Designing an antibody against a cyanobacterial BON domain protein

The target is a BON domain-containing protein from Cyanophyceae, possibly a single domain of a larger protein. The binder is an antibody Fv with a heavy chain (HC) and a light chain (LC).

Target sequence: MGWFDRIFGKKAPENAKVNPAPSTPDIPPERVGLNGEYDDSGLAKRVALAFDNDSALTDEDRLWVAQTGSTVVLKGTVSDQATLDKMISVAHNVQGASVVDSSQVTVSA

Starting design: VH: EVKLEESGGGLVQPGGSMKLSCAASGFTFSYHYMDWVRQSPEKGLEWVAEIRTKSNGYATNYAESVKGRFTISRDDSRSVVYLQMNNLKPEDTGIYYCTGLFFEYWGQGTTLTVSS VL: DIVLTQSPASLAVSLGQRATISCRASESFSEAQLGFLNWFQQKAGQPPKFLIYAVSKLHSGVPARFSGSGSGTDFSLIIHPVEEDDTAVYFCQQELKLPYTFGGGTKLEIK

A model of the two together, with the target as the first chain:
């Protein structure tokens, strides 16, 4: 079970993209959905997809990704600090992510 | 196993002061936010205060009803969180729980009674 | 503040039947915010116990007869089949915004 399915309870849409072009220019970057449409949760969905696209992150199933505005919130447990650092970097590279808040993450093997 | 043990409760007159302590073990205390939650028959469960980690500058947050009267603090070397409570009011009466790993673990609580 | 309104305040359910407990939030939760809505169980004389996180995810050791669902402003905890051990008060809780808030609780009794 991948990140997207675990967090959102459904498979990502066919043709989903981490950084799709917005369908209209006035969609805020954090509200751009997986196909460029307006989506209140677009940033979080695209971050979950980005985590699914990284094979080093697929085994981290004790961590949750959420969104408040343009902030990506990580909560839960990750196996080691190097993996957390990678997750923060991957999330920051998703268009619309202004802050990645990892303050609620525990590192525990 | 994770253990949280509150102490310091008791009977105090209105306007008085009390300091609660919570001793933590079974996890890396310094990596986690710590919170206080109180419970009374009249108000149910009510979040009181939170202290964050060193990497967050030990930022604190308070419920409006206790802001200015209560101070949360922590000692990472001893794995203890504190709640200093001043100018106590009858509505502060209740069971005070220490919580860790956000709200995953709870202590057994310590009872504060503010009464004349 | 996000107000969580639970209904009913108390519920008496026959052994083996279904209990449904509702929680209504004063602000809507988007799909990306469902991780901030949890449920707790509290038995008499004990602290609250973490039951369900992220609307529907069971905490470790919680029996499969507990389930959660919901979106937007409307969330539910369902217990089916109800057992005697389920006598408790149940609280929903949000951590979407400070101050963190709890519902008023729903007392479940076995009749």
């Amino acid at each position: 079970m991948g990140w997207f399915d675990r967090i959102f309870g459904k498979k990502a849409p066919e043709n989903a993209k981490v950084n799709p072009a917005p369908s209209t220019p006035d969609i805020p970057p954090e509200r751009v959905g997986l196909n460029g449409e307006y989506d209140d949760s677009g940033l979080a969905k695209r971050v979950a997809l980005a985590f699914d696209n990284d094979s080093a992150l697929t085994d981290e199933d004790r961590l949750w990704v959420a969104q408040t505005g343009s902030t990506v919130v990580l909560k839960g447990t990750v196996s080691d600090q190097a993996t957390l650092d990678k997750m923060i970097s991957v999330a920051h590279n998703v268009q619309g992510a202004s802050v990645v808040d990892s303050s609620q993450v525990t590192v525990s093997a | 196993e994770v253990k949280l043990e509150e102490s310091g409760g008791g009977l105090v007159q209105p306007g008085g002061s009390m300091k609660l302590s919570c001793a933590a073990s079974g996890f890396t205390f310094s990596y986690h936010y710590m919170d206080w939650v109180r419970q009374s028959p009249e108000k149910g469960l009510e979040w009181v205060a939170e202290i964050r980690t060193k990497s967050n500058g030990y930022a604190t947050n308070y419920a409006e009803s206790v802001k200015g009267r209560f101070t949360i603090s922590r000692d990472d070397s001893r794995s203890v969180v504190y709640l200093q409570m001043n100018n106590l009011k009858p509505e502060d009466t209740g069971i005070y729980y220490c919580t860790g790993l956000f709200f995953e673990y709870w202590g057994q609580g310590t009872t504060l009674t503010v009464s004349s | 503040d996000i107000v969580l309104t639970q209904s009913p305040a108390s519920l008496a359910v026959s052994l083996g039947q279904r209990a449904t407990i509702s929680c209504r939030a004063s602000e809507s939760f988007s799909e990306a915010q469902l991780g901030f809505l949890n449920w707790f169980q509290q038995k008499a004389g004990q602290p609250p116990k973490f039951l369900i996180y992220a609307v529907s995810k069971l905490h470790s050791g919680v029996p499969a007869r507990f389930s959660g669902s919901g979106s937007g402003t409307d969330f539910s905890l369902i217990i089916h089949p109800v057992e005697e051990d389920d006598t408790a008060v149940y609280f929903c809780q949000q951590e979407l915004k400070l101050p963190y808030t709890f519902g008023g609780g729903t007392k479940l009794e076995i009749k």

The site spans strand residues such as Trp64, Gln67 and Lys75, helical residues such as Phe8 and Lys45, and loops that include Ser41 and the stretch from Ser103 to Thr106. Antibody residues carry an HC or LC label and are numbered sequentially along each chain, while unlabelled residues belong to the target.

Every structure here, and every gain, loss or tie, is a computational estimate with no measurement behind it. Each round applies one or more replacements to the working design, meaning the best design so far, and is compared with it.

Round 1. Problem: Should LC A32L be avoided? Solution: Yes, predicted binding drops. In CDR-L1, LC Ala32 nestles against Ser41 and Gln67 and hydrogen-bonds to both through its backbone. The leucine variant cannot be placed with confidence. A backbone this close to the target may leave little room for a bulky side chain, and alanine stays.

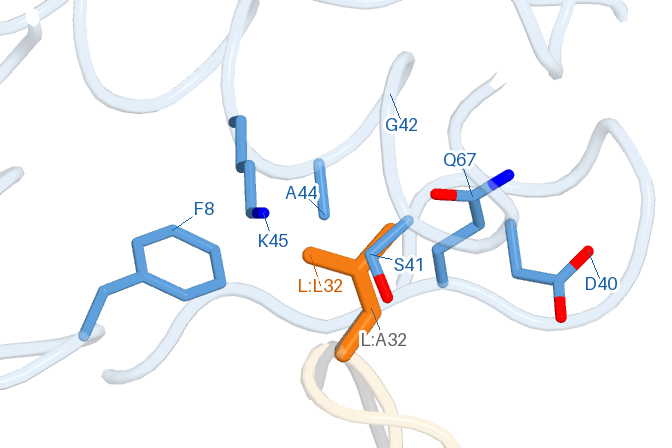
LC A32L, laid onto the earlier design's pose near Ser41 and Gln67, with the old side chain in gray, the new one in orange and target residues in blue. Each close-up shows one of several predicted models, with close polar atoms joined by dashes; the discussion ignores those that don't recur across predictions.

Round 2. Problem: After HC Y31W + HC N56S + LC A32G, does predicted binding go down? Solution: Yes, it goes down, and the working design is unchanged. HC Tyr31 only grazes Val107, and HC Asn56 only grazes Ser103, whereas LC Ala32 is closely engaged. Glycine would remove its methyl group and might loosen the loop, but with an uncertain pose and simultaneous replacements, the cause stays open.

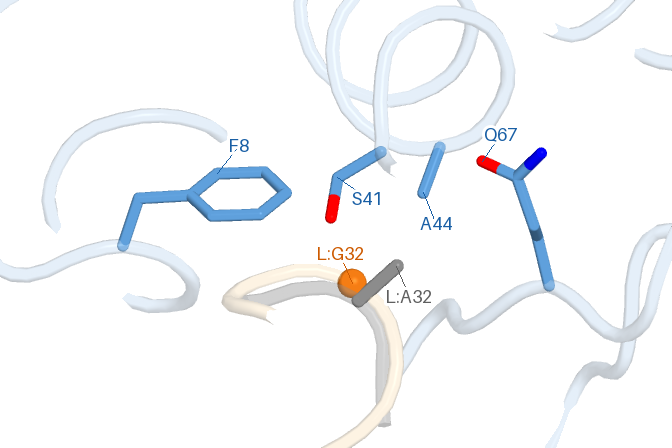
LC A32G beside Phe8, Ser41, Ala44 and Gln67.

Round 3. Problem: Does the HC Y33S variant gain or lose affinity? Solution: Neither; computed affinity is roughly conserved. HC Tyr33, in CDR-H1, hydrogen-bonds to Ser103 and rests against Ser103 and Gln104. Serine has a hydroxyl but much less reach. No reliable pose emerges, so the contacts cannot explain the tie, and tyrosine is retained.

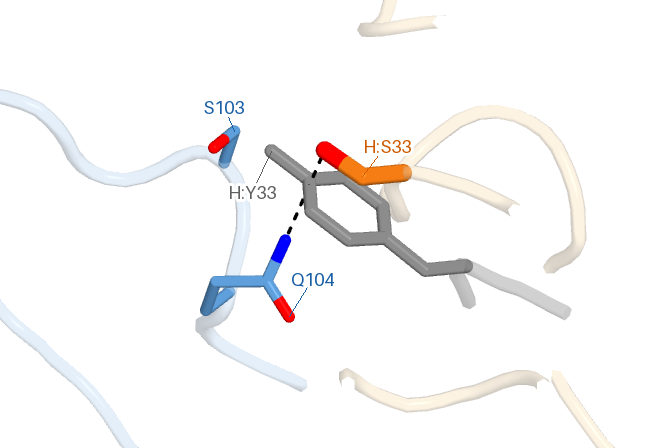
HC Y33S beside Ser103 and Gln104.

Round 4. Problem: Does LC G35A reduce how well the binder holds the target? Solution: Yes, the modelled hold is reduced. LC Gly35 in CDR-L1 just brushes Trp64, and the alanine variant has no dependable pose. The loop may need the small size or unusual backbone angles that glycine allows. Glycine stays.

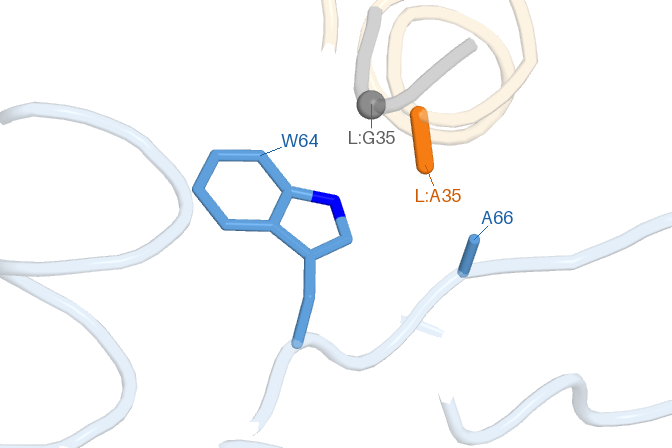
LC G35A beside Trp64 and Ala66.

Round 5. Problem: Tighter or looser binding after LC K57M? Solution: Tighter, in the prediction, and this becomes the working design. LC Lys57 in CDR-L2 makes only glancing contact with Arg6, another positive residue. Methionine is uncharged and settles against Trp64, a plausible partner for a flexible, greasy side chain.

The pose also shifts. HC His32 now hydrogen-bonds to the Ser103 backbone, the LC Gly35 backbone bonds to Lys75, and LC Phe36 reaches Gln67. In exchange, packing is lost between HC His32 and Thr106, HC Tyr33 and Gln104, and HC Phe102 and Lys75. The benefit may therefore come partly from the new seating.

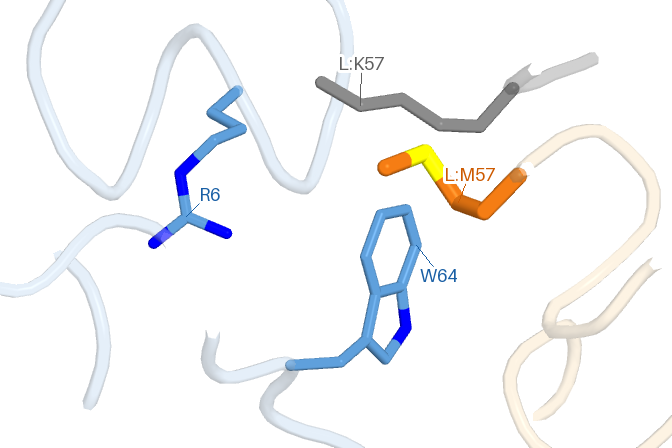
LC K57M beside Arg6 and Trp64.

Round 6. Problem: Should LC S30Y be avoided? Solution: Not necessarily; it is predicted to be about neutral. LC Ser30 in CDR-L1 hydrogen-bonds to Ser41, while tyrosine instead leans on Asp40. The position seems to tolerate trading a polar contact for packing, and the working design keeps serine.

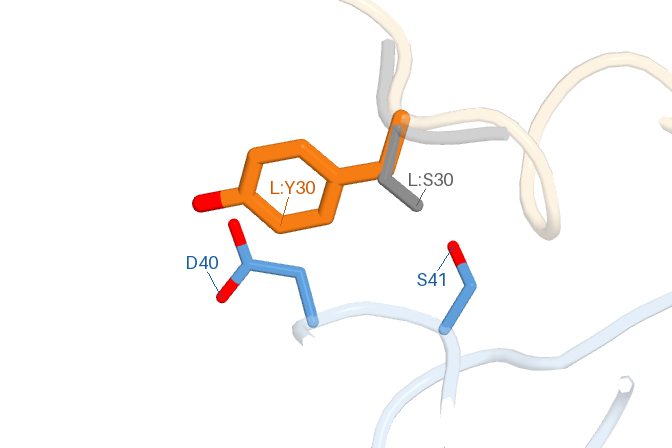
LC S30Y beside Asp40 and Ser41.

Round 7. Problem: Does binding go down after HC F102T? Solution: No, predicted binding rises sharply, and the replacement is carried forward. HC Phe102 in CDR-H3 lies against Gln104. Threonine preserves that contact and adds a hydrogen bond to it. HC Leu101 also comes to rest on Gln104, and LC Tyr53 on Lys75. A small polar side chain probably suits the glutamine better than a phenyl ring does, and may let its neighbors move closer.

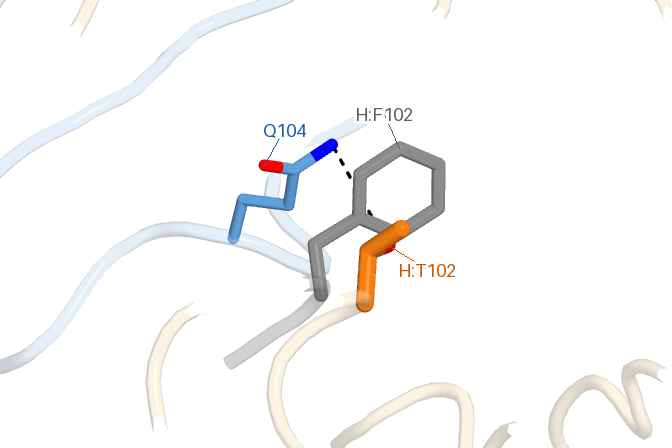
HC F102T beside Gln104.

Round 8. Problem: Does the LC A54G variant gain or lose affinity? Solution: It loses a great deal of computed affinity, so alanine stays. LC Ala54 in CDR-L2 sits against Trp64, which glycine hardly reaches. LC Phe36 also loses its contact with Lys75, although LC Ser30 gains a hydrogen bond to Ser41. The alanine methyl group appears to fill an important space beside the tryptophan ring.

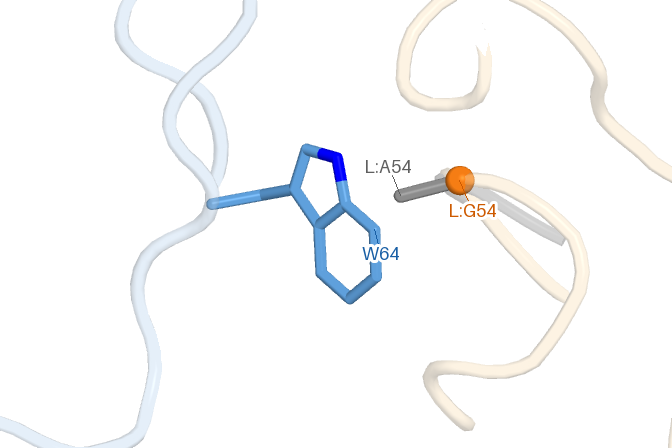
LC A54G beside Trp64.

Round 9. Problem: Does HC L101P + LC Y53L + LC E95D weaken the hold on the target? Solution: No, the modelled hold becomes much firmer, and all three enter the working design. In CDR-H3, HC Pro101 only skims Ser103, Gln104 and Thr106, where leucine pressed on Gln104. In the framework, LC Leu53 keeps the tyrosine's contact with Lys75 but gives up Gly76 and a hydrogen bond to the Arg62 backbone. In CDR-L3, LC Asp95 keeps the salt bridge to Lys75 but drops the glutamate's hydrogen bond to Gln104.

Elsewhere, LC Met57 gains contact with Leu63, and HC Thr102 loses its hydrogen bond to Gln104. These mostly lost contacts do not explain the gain. A stiffer loop or a better fit of smaller side chains might, but no single replacement can take the credit.

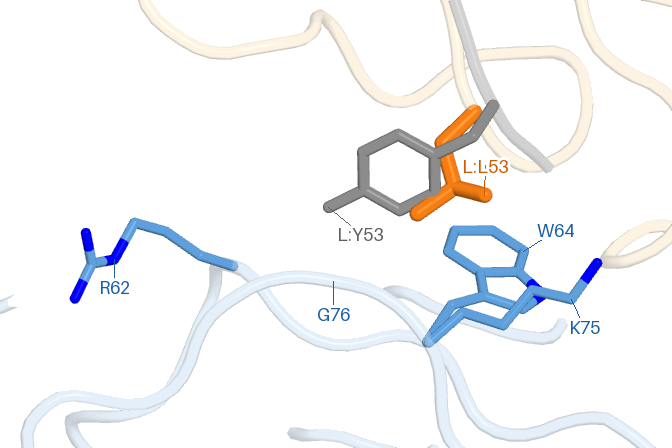
LC Y53L beside Arg62, Trp64, Lys75 and Gly76.

Round 10. Problem: Tighter or looser binding after LC S30N? Solution: Neither, really, according to the prediction. LC Ser30 by now scarcely meets Ser41, and asparagine forms a hydrogen bond to it. Together with round 6, this suggests that contacts here count for little. Serine stays.

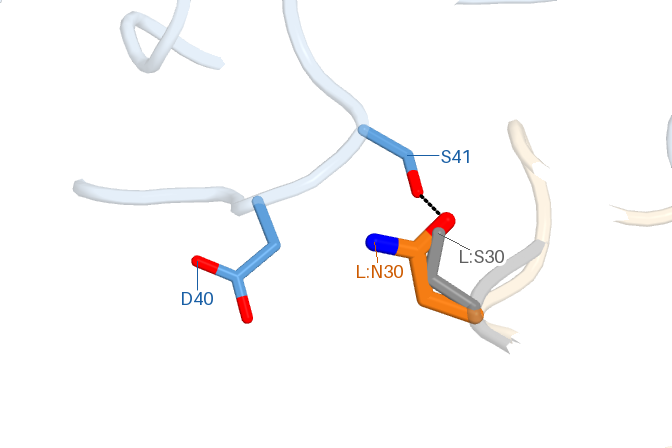
LC S30N beside Asp40 and Ser41.

Round 11. Problem: Should HC P101R be avoided? Solution: Yes, predicted binding falls. HC Pro101 touches the target only lightly, whereas arginine lies against Gln104 and Thr106 and hydrogen-bonds to Thr106. The extra contacts do not account for the loss. Proline, which is retained, may matter more for shaping CDR-H3 than for touching the target.

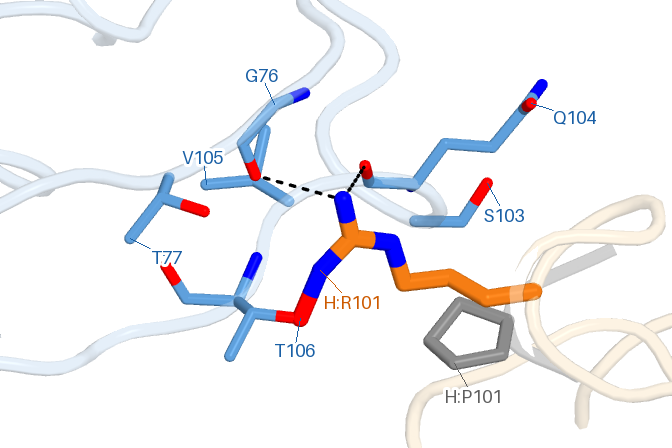
HC P101R beside Ser103, Gln104, Val105 and Thr106.

Round 12. Problem: After HC Y33H + LC G35H + LC F36W, does predicted binding go down? Solution: Yes, steeply, and none is adopted. In the working design, HC Tyr33 hydrogen-bonds to Asp101 and rests on Ser103, and the LC Gly35 backbone bonds to Lys75. LC Phe36 covers Ala66, Gln67, Thr68, Val73 and Lys75. The variant's pose is unreliable. Crowding in CDR-L1 is plausible and would agree with round 4, but the individual effects cannot be separated.

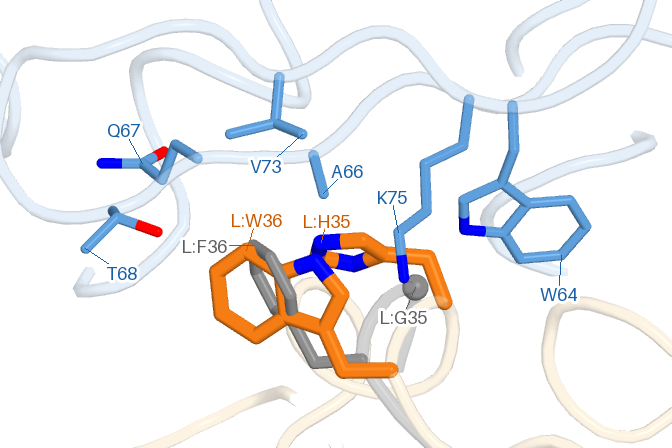
LC G35H + LC F36W beside Trp64, Ala66, Gln67, Val73 and Lys75.

Round 13. Problem: Does the LC E31D variant gain or lose affinity? Solution: It loses affinity in the model, so glutamate stays. LC Glu31 in CDR-L1 lies on Phe8 and forms salt bridges with Lys10 and Lys45, despite the like charge of nearby Asp39. Aspartate keeps Phe8 and Lys45 but lets go of Lys10. Since the charge is the same, the shorter reach is the likely cause.

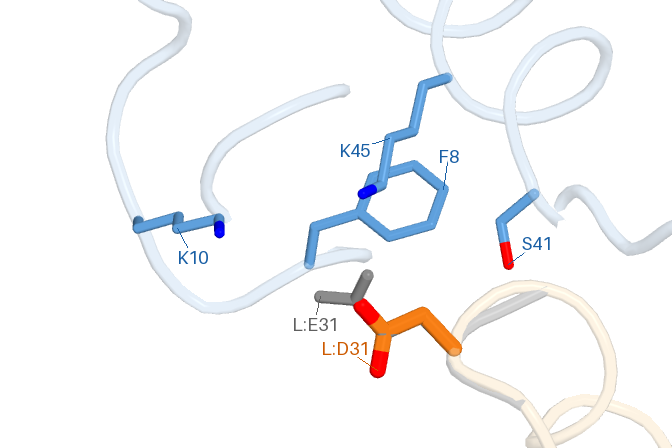
LC E31D beside Phe8, Lys10, Ser41 and Lys45.

Round 14. Problem: Does HC Y33F + HC T102F + LC L53Y reduce the hold on the target? Solution: Yes, the predicted hold is greatly reduced, and the working design stands. HC Phe33 still touches Ser103 but lacks the hydroxyl that bonded to Asp101. HC Phe102 lies on Gln104, as threonine did. LC Tyr53 swaps Lys75 for Gly76 and a hydrogen bond to the Arg62 backbone, while LC Met57 loses Arg62 and Leu63. Round 7 makes HC Phe102 a suspect, though any of the three could contribute.

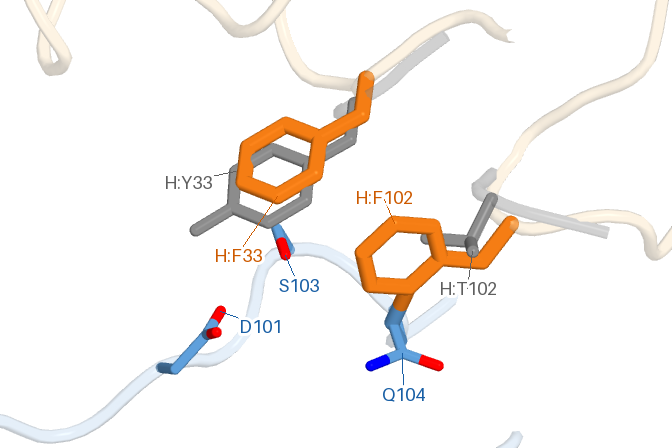
HC Y33F + HC T102F beside Asp101, Ser103 and Gln104.

Round 15. Problem: Tighter or looser binding after LC L53Y + LC M57N + LC D95G? Solution: Much looser, by computation, and none is kept. Beforehand, LC Leu53 rests on Lys75, LC Met57 spans Arg62, Leu63 and Trp64, and LC Asp95 pairs with Lys75. The variant has no trustworthy pose. Glycine cannot form the salt bridge, and polar asparagine probably replaces methionine poorly, but the share of each replacement is unknown.

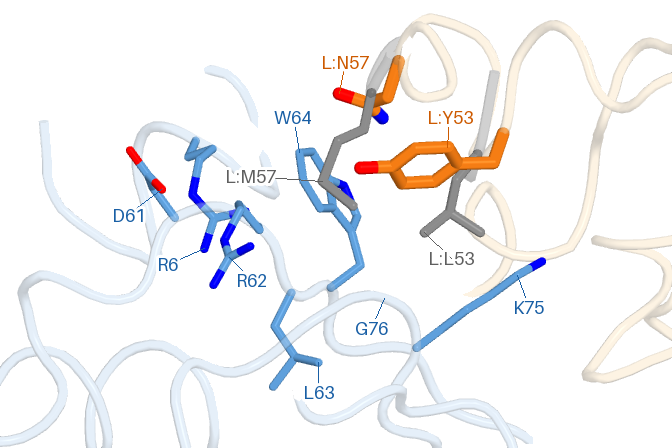
LC L53Y + LC M57N beside Arg62, Leu63, Trp64, Lys75 and Gly76.

The best design overall is the one from round 9, carrying HC L101P + HC F102T + LC Y53L + LC K57M + LC E95D. It is predicted to bind far better than the start, and its interface is modelled with confidence.

Final design: VH: EVKLEESGGGLVQPGGSMKLSCAASGFTFSYHYMDWVRQSPEKGLEWVAEIRTKSNGYATNYAESVKGRFTISRDDSRSVVYLQMNNLKPEDTGIYYCTGPTFEYWGQGTTLTVSS VL: DIVLTQSPASLAVSLGQRATISCRASESFSEAQLGFLNWFQQKAGQPPKFLILAVSMLHSGVPARFSGSGSGTDFSLIIHPVEEDDTAVYFCQQDLKLPYTFGGGTKLEIK

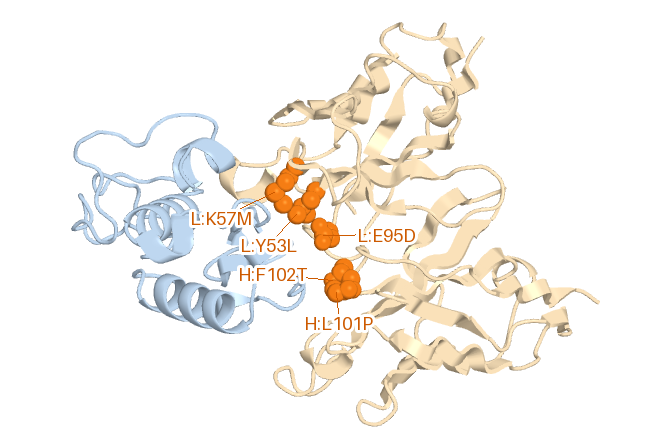
The whole final complex, with the target in pale blue, the binder in pale orange and side chains that differ from the start as orange spheres.

So what does this target want? Around Trp64, the predictions favor nonpolar contact from a small LC Ala54 and a flexible LC Met57. They favor an acid with the reach of LC Glu31 for Lys10 and Lys45, and a compact CDR-L1 in which LC Ala32 and LC Gly35 bond through their backbones. In the final model, LC Phe36 covers the strands around Val73, while LC Leu53 and LC Asp95 meet Lys75, though none of these is tested alone.

On the heavy chain, the predictions favor a small polar HC Thr102 against Gln104, next to HC Pro101. HC His32, HC Tyr33 and HC Glu104 supply hydrogen bonds to Ser103, Asp101 and Thr106, respectively. LC Ser30 looks tolerant of change.

The predictions argue against enlarging LC Ala32 or LC Gly35, trimming LC Ala54 or LC Glu31, and placing arginine at HC position 101 or phenylalanine at HC position 102. An added hydrogen bond alone is no guarantee of better predicted binding.